The target is a PaaI family thioesterase from a Schekmanbacteria bacterium.

Target sequence: MKEKKEIPNDLENNSCFVCGPKNPLGFHLRYFKEGEYVISEFRPSEHYCGFEKIFHGGLQCTVLDDLTIWTVMVKRGKMGATKQLTAEFFKPVYIDEKLRIEGKIVKEEGNIFTVEAVLKNGKGKICTKVVSDVIAVNKALFKKLTGWDEIPESWGKYL

Starting minibinder: GEVSVRFSDSKDADKSNREQARKALKALSSKDPGIKVKITFDSPLARKLFRKYLLLLIFLASN

Co-folded model of the target and the binder:
């Protein structure tokens, strides 16, 4: 088992639906470094099913998109924005299982990072794969997207 | 199948963005295996609008 280290997410005003601790409807995901990967594990709320007990594909894309941004931040110290996201769905994902998501940079060209992210079910099978092109953003655009004047100090070792 | 959608933050893109969001949501709500969805954002702001719009549609449709 590879050692994993939790990535700090202590920004008080983070209301992100995926990783924000203050969004009452959100996932409240916590991210960890594990080798070349950034990962998270979670059980989706029963409110996140789309058809029967199947975890909604749009919410799968939402969590995987968030993971790709954190992957670039942690591994390259850049705040990024997704230019393009391509999702493939191989197997149904159920809300009554502990899920694992993993992200890794697979290509880097200038300020564009290609990130591959997968969602694994409770049996460890890849159910969904996302490949995203993530573009590094400058400080002005960062403020426009987040409302923050500065990158939080707790994130500084990743930026 | 493959479904492709594109989102823009131009001032006159609101109707187009809503239509693209519904197209994307229909594909993302399918349980058919092998579906591929490609989503392109013309700017980081377009991505932020898409996320808000998708979440709204998912939760309104499920309630």
């Amino acid at each position: 088992m590879k050692e994993k280290k939790e990535i700090p997410n202590d920004l008080e005003n983070n209301s992100c639906f995926v990783c924000g601790p203050k969004n009452p409807l959100g996932f409240h995901l916590r991210y960890f470094k594990e080798g070349e990967y950034v990962i998270s594990e979670f059980r989706p709320s029963e409110h996140y099913c789309g058809f029967e007990k199947i975890f909604h594909g749009g919410l799968q894309c939402t969590v995987l998109d968030d993971l790709t941004i954190w992957t670039v931040m942690v591994k390259r110290g850049k705040m990024g924005a997704t230019k393009q996201l391509t999702a493939e769905f191989f197997k149904p994902v159920y809300i009554d299982e502990k899920l694992r998501i993993e992200g890794k940079i697979v290509k880097e060209e200038g300020n564009i990072f290609t990130v591959e992210a997968v969602l694994k079910n409770g049996k460890g099978k890849i159910c969904t794969k996302v490949v995203s092109d993530v573009i590094a953003v400058n400080k002005a655009l960062f403020k426009k997207l987040t409302g923050w004047d500065e990158i939080p100090e707790s994130w500084g070792k990743y930026l | 199948g493959e479904v492709s959608v594109r989102f823009s933050d131009s001032k006159d893109a609101d109707k187009s963005n809503r239509e693209q969001a519904r197209k994307a949501l229909k594909a993302l709500s399918s349980k058919d295996p092998g579906i591929k969805v490609k989503i392109t954002f013309d700017s980081p702001l377009a991505r932020k609008l898409f996320r808000k719009y998708l979440l709204l549609l998912i939760f309104l449709a499920s309630n």

None of these binders has been made or tested, so all structures and binding effects are predictions.

## Design 1

With K36→I, I39→E and F41→E, the binder is likely far looser than the template, meaning the best design so far (here, the starting one). No reliable pose emerges. All three sit on binder strand 2: K36 packs against target T86 and E88, while I39 and F41 make backbone hydrogen bonds to target L85 and K83. Replacing two hydrophobic side chains with charges may unsettle this strand pairing.

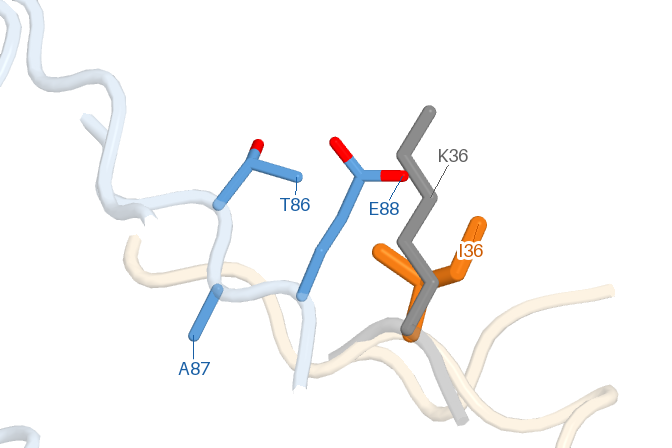
K36→I laid onto the template's pose near target T86, A87 and E88, with the old side chain gray, the new one orange and target residues blue. Here and below, any dashes link polar atoms that lie close in one sampled model; the discussion ignores those that don't recur across predictions.

## Design 2

For K36→Y, K48→I and L55→K, predicted binding deteriorates sharply, leaving the pose uncertain. On helix 2 of the template, K48 hydrogen-bonds to the backbone of target L145, and L55 rests on target F17. Isoleucine cannot donate that bond, and lysine brings charge to a greasy contact, but the three effects can't be separated.

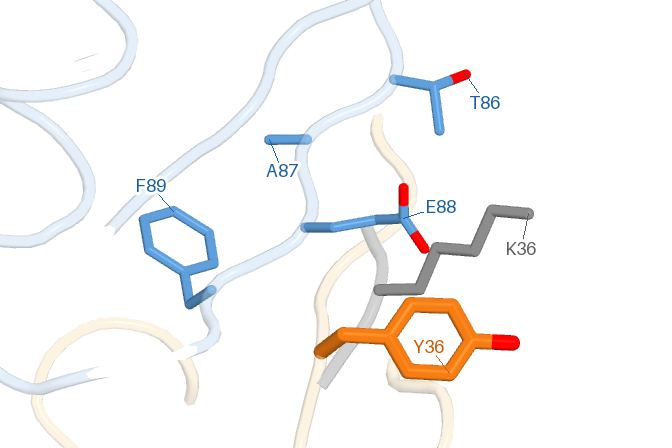
K36→Y beside target T86, A87, E88 and F89.

## Design 3

V37→A is computed to bind more weakly, with no dependable pose. Binder V37 pairs with target A87 through backbone atoms, which alanine also has. My inference is that valine's branched side chain helps hold the strand in shape.

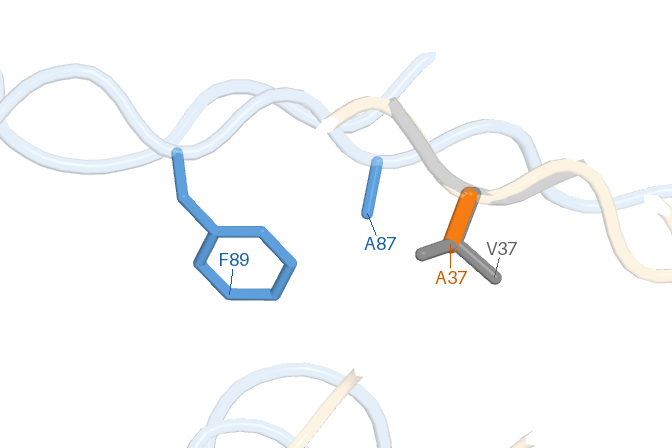
V37→A near target A87 and F89.

## Design 4

I58→N loosens the binder's predicted hold, and its placement becomes unclear. In the template, this helix 2 isoleucine packs against target H56, G58 and L59. Burying a polar amide there probably costs more than it returns.

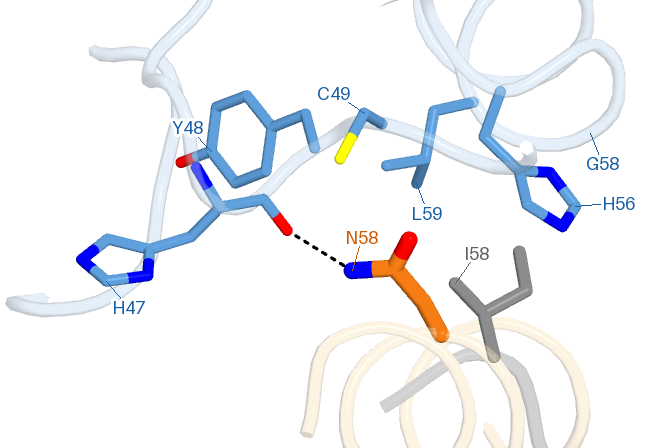
I58→N with target H56, G58 and L59.

## Design 5

Combining V37→A, T40→I and R51→L likely gives a looser binder, without a trustworthy pose. Binder T40 only grazes the target, but R51 forms salt bridges with target D65 and D66 that leucine cannot. Since V37→A hurts on its own, this doesn't establish what those bridges are worth.

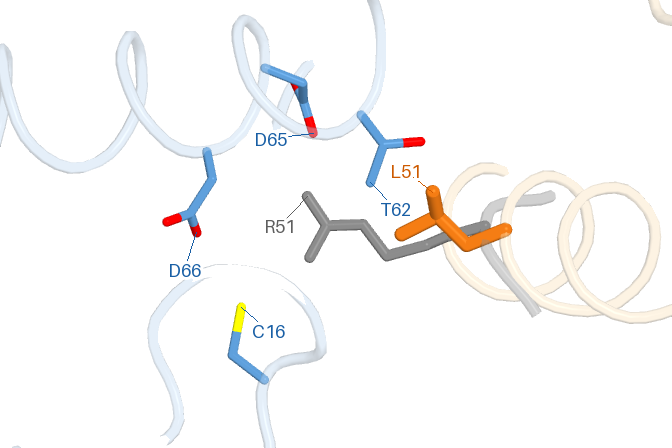
R51→L near target T62, D65 and D66.

## Design 6

With L28→S, S29→G and F59→M, modelled binding falls off steeply and no clear pose remains. On helix 1 of the template, L28 packs against target G57, G58 and F89, and S29 hydrogen-bonds to target H56. Shrinking both plausibly strips away that anchor, though F59's contact with target F17 and Y48 is also at stake.

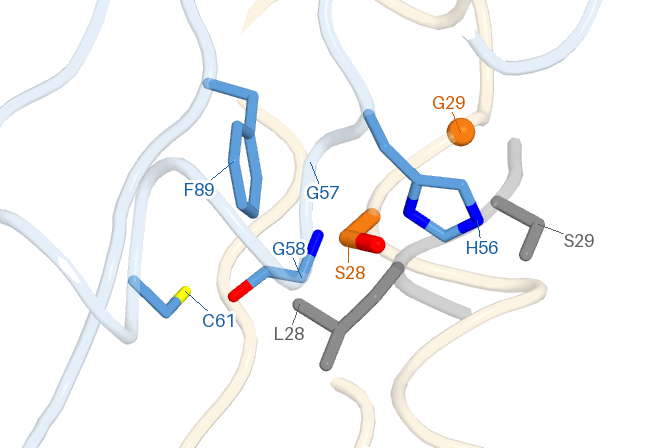
L28→S and S29→G near target H56, G57, G58 and F89.

## Design 7

L25→M, K31→E and F59→Y leave computed binding about unchanged. Binder M25 packs on target H56, which leucine only brushed. E31 trades packing on target F51 and I54 for hydrogen bonds to target Q60 and the G57 backbone. Meanwhile, Y59 finds no steady partner, and binder L28 and I35 lose backbone bonds. Gains and losses may cancel.

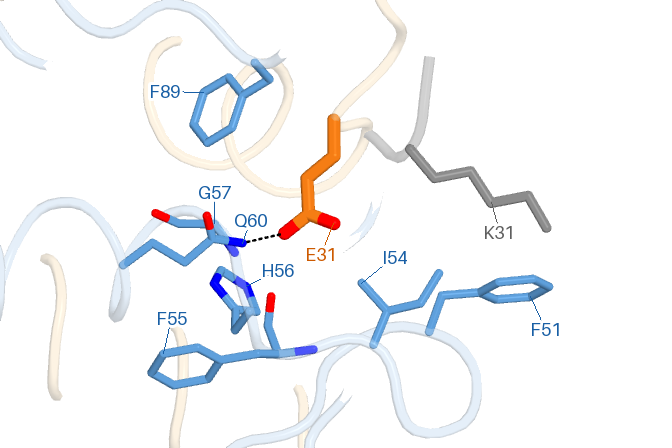
K31→E among target F51, I54, G57 and Q60.

## Design 8

P44→Y, R51→Y and L54→N weaken the predicted grip, and the pose is unresolved. In the template, compact P44 sits against target A81, L141 and L145, where tyrosine may be too bulky. The other swaps remove the charge facing target D65 and D66 and put a polar group by target G58, so any could contribute.

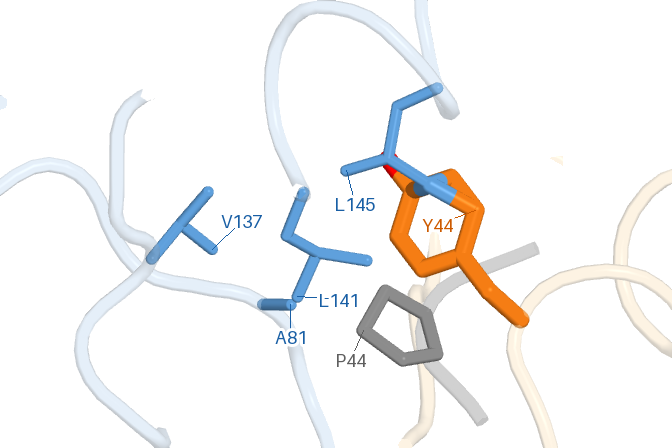
P44→Y near target A81, V137, L141 and L145.

## Design 9

F59→M alone is likely on par with the template. Methionine loses the ring's packing on target F17 and Y48, and binder R51 slips off target T62. The ring appears dispensable here, which points toward the helix 1 swaps as the trouble in design 6.

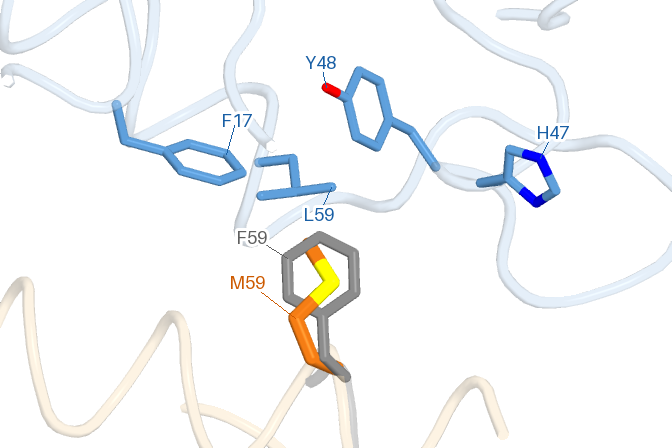
F59→M near target F17, H47, Y48 and L59.

## Design 10

For F41→D, expected binding deteriorates badly, with no convincing pose. Binder F41 packs on target T82 and pairs with the K83 backbone. Aspartate is small, charged and a poor strand former, so it may undermine both roles. This suggests F41→E contributed in design 1.

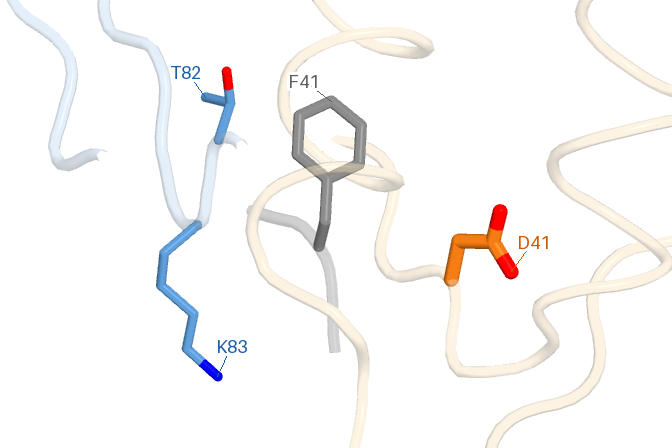
F41→D laid onto the template's pose beside target T82 and K83.

## Design 11

R51→T, L54→N and I58→L give weaker computed binding. Binder T51 has no salt bridges and only skims target F17 and T62. N54 still packs on target G58, while L58 keeps only target H56 and L59. Binder R47 also leaves target T82, and L28 loses its backbone bond, despite new contacts from L25 and K38. The missing salt bridges are a plausible cause, but aren't isolated.

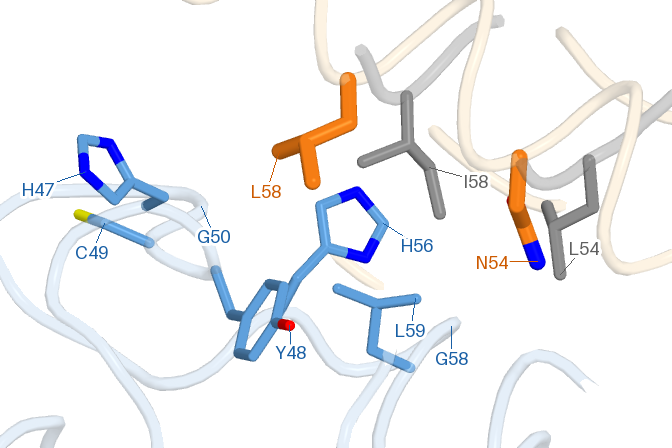
I58→L and L54→N near target H56, G58 and L59.

## Design 12

T40→H makes the predicted hold neither tighter nor looser. Histidine packs on target Q84, which threonine hardly reached, while binder K31 loses target I54. This strand position seems to have room for a ring without profiting from it.

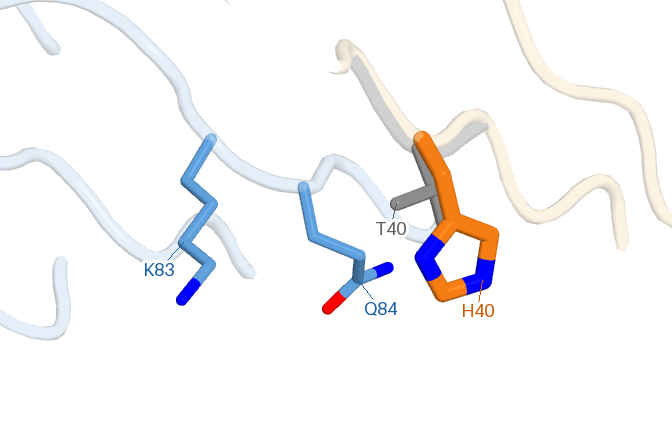
T40→H beside target K83 and Q84.

## Design 13

L45→A likely binds about as well as the template. This helix 2 leucine makes only glancing contact with target L145, so there is presumably little to lose. Binder L28's backbone bond and K31's contact with target I54 also disappear, at no evident cost.

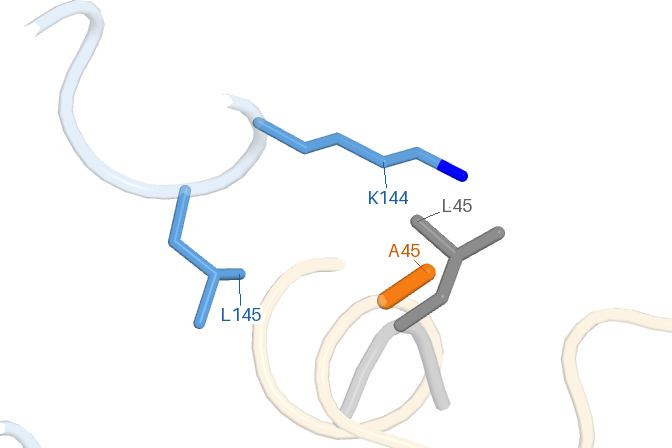
L45→A near target K144 and L145.

## Design 14

With P33→N, K38→Y and L45→K, predicted binding drops heavily and the pose is undetermined. In the template, K38 packs on target Q84, while P33 and L45 lie at the fringe of the interface. These modest contacts don't explain so large a loss.

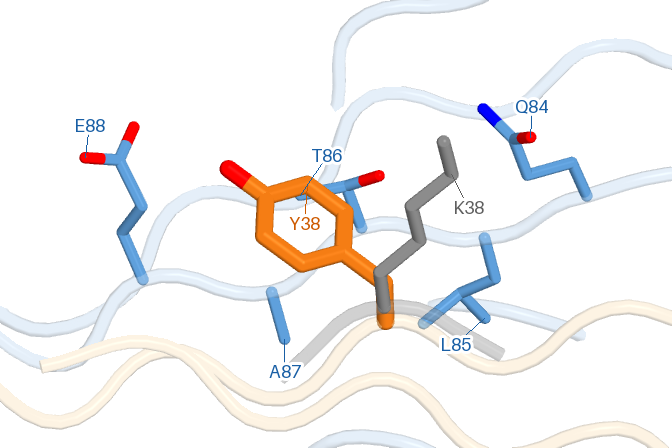
K38→Y laid onto the template's pose along target Q84 through E88.

## Design 15

F41→D, P44→I and I58→Q are computed to bind far more weakly, with no settled pose. The swaps alter the residues facing target T82, L145 and H56, respectively. F41→D alone already causes a large loss, so little can be concluded about the other two.

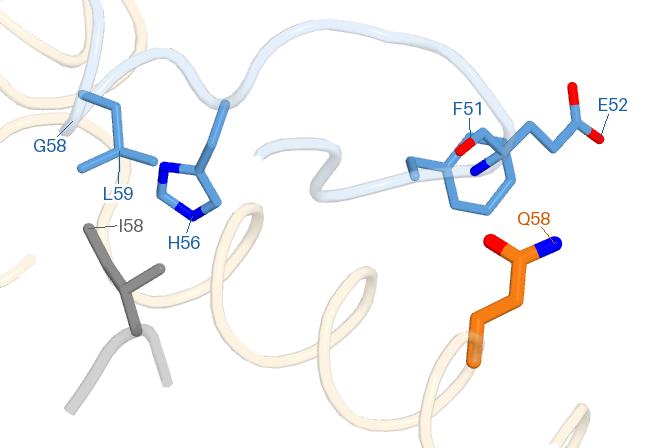
I58→Q laid onto the template's pose near target H56, G58 and L59.

## Design 16

D32→N, K48→Q and L55→P tighten the predicted hold, and this becomes the template. Binder Q48 packs on target L145 instead of hydrogen-bonding to its backbone, and T40 gains a hydrogen bond to target Q84. However, N32 and P55 have no steady contacts, and binder L54 leaves target G58. Proline may reshape helix 2, but the contacts don't clearly account for the gain.

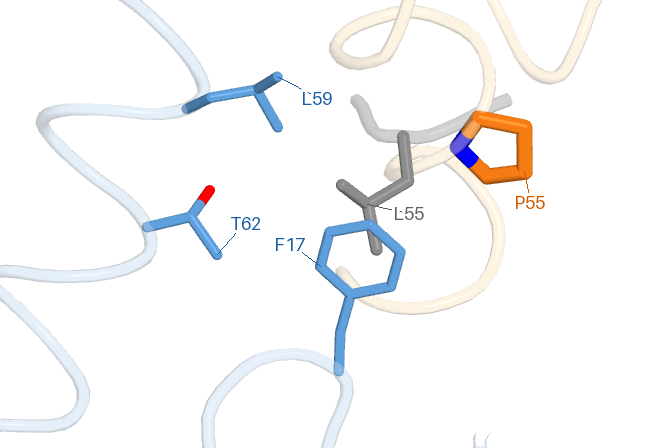
L55→P near target F17, L59 and T62.

## Design 17

S30→G likely makes the binder far tighter than the new template, and is kept. The serine had no steady contact, and glycine only brushes target F51 and I54. The gains appear nearby: binder N32 now packs on target F89, and P33 on target K91 and P92. Glycine permits backbone angles that serine disfavors, probably letting this loop settle against the target.

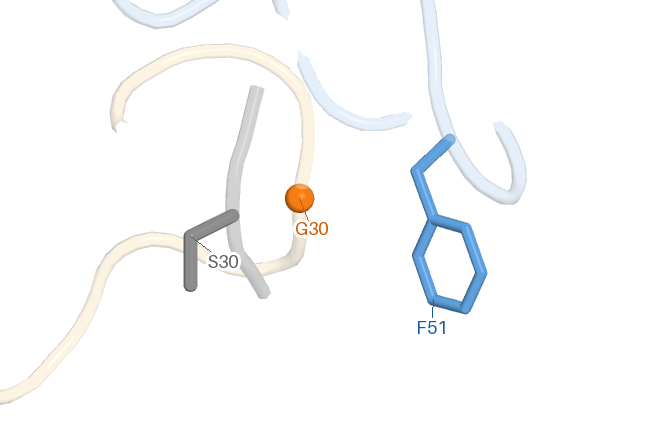
S30→G near target F51.

## What the predictions favor

The best design is design 17, carrying S30→G, D32→N, K48→Q and L55→P. It has a confidently modelled interface and is predicted to bind far better than the start.

Final sequence: GEVSVRFSDSKDADKSNREQARKALKALSGKNPGIKVKITFDSPLARQLFRKYLPLLIFLASN

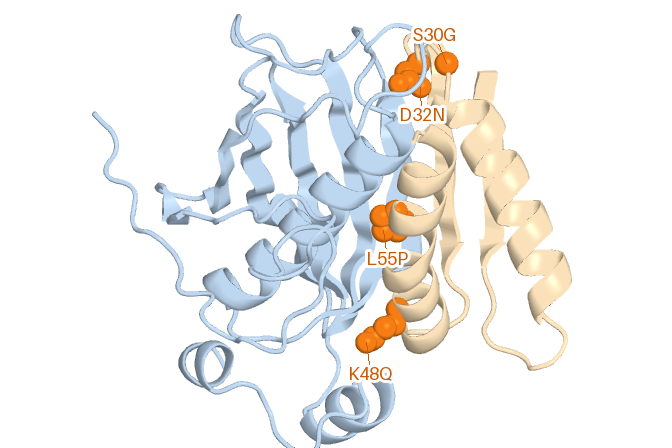
The final complex, with the target pale blue, the binder pale orange and side chains that differ from the start as orange spheres.

The predictions favor a binder strand pairing with target K83, L85, A87 and F89 through binder residues 41, 39, 37, 35 and 34. Keep strand-friendly hydrophobic side chains here, especially V37 and F41, and avoid alanine at 37 or acid at 41. In the preceding loop, glycine at 30 is favored, with N32 and P33 lying against target F89 through P92.

On the helices, the models favor hydrophobic L28 and I58 around target H56 through L59, with S29 hydrogen-bonding to H56; avoid asparagine at 58. Binder R47 and R51 supply positive charge to the target's D65/D66 patch, and compact P44 fits beside target A81 and L145. Support for L28, S29, P44 and the arginines comes only from contacts and combined swaps. Binder positions 40, 45 and 59 look more forgiving, tolerating histidine, alanine and methionine, respectively, in the starting design.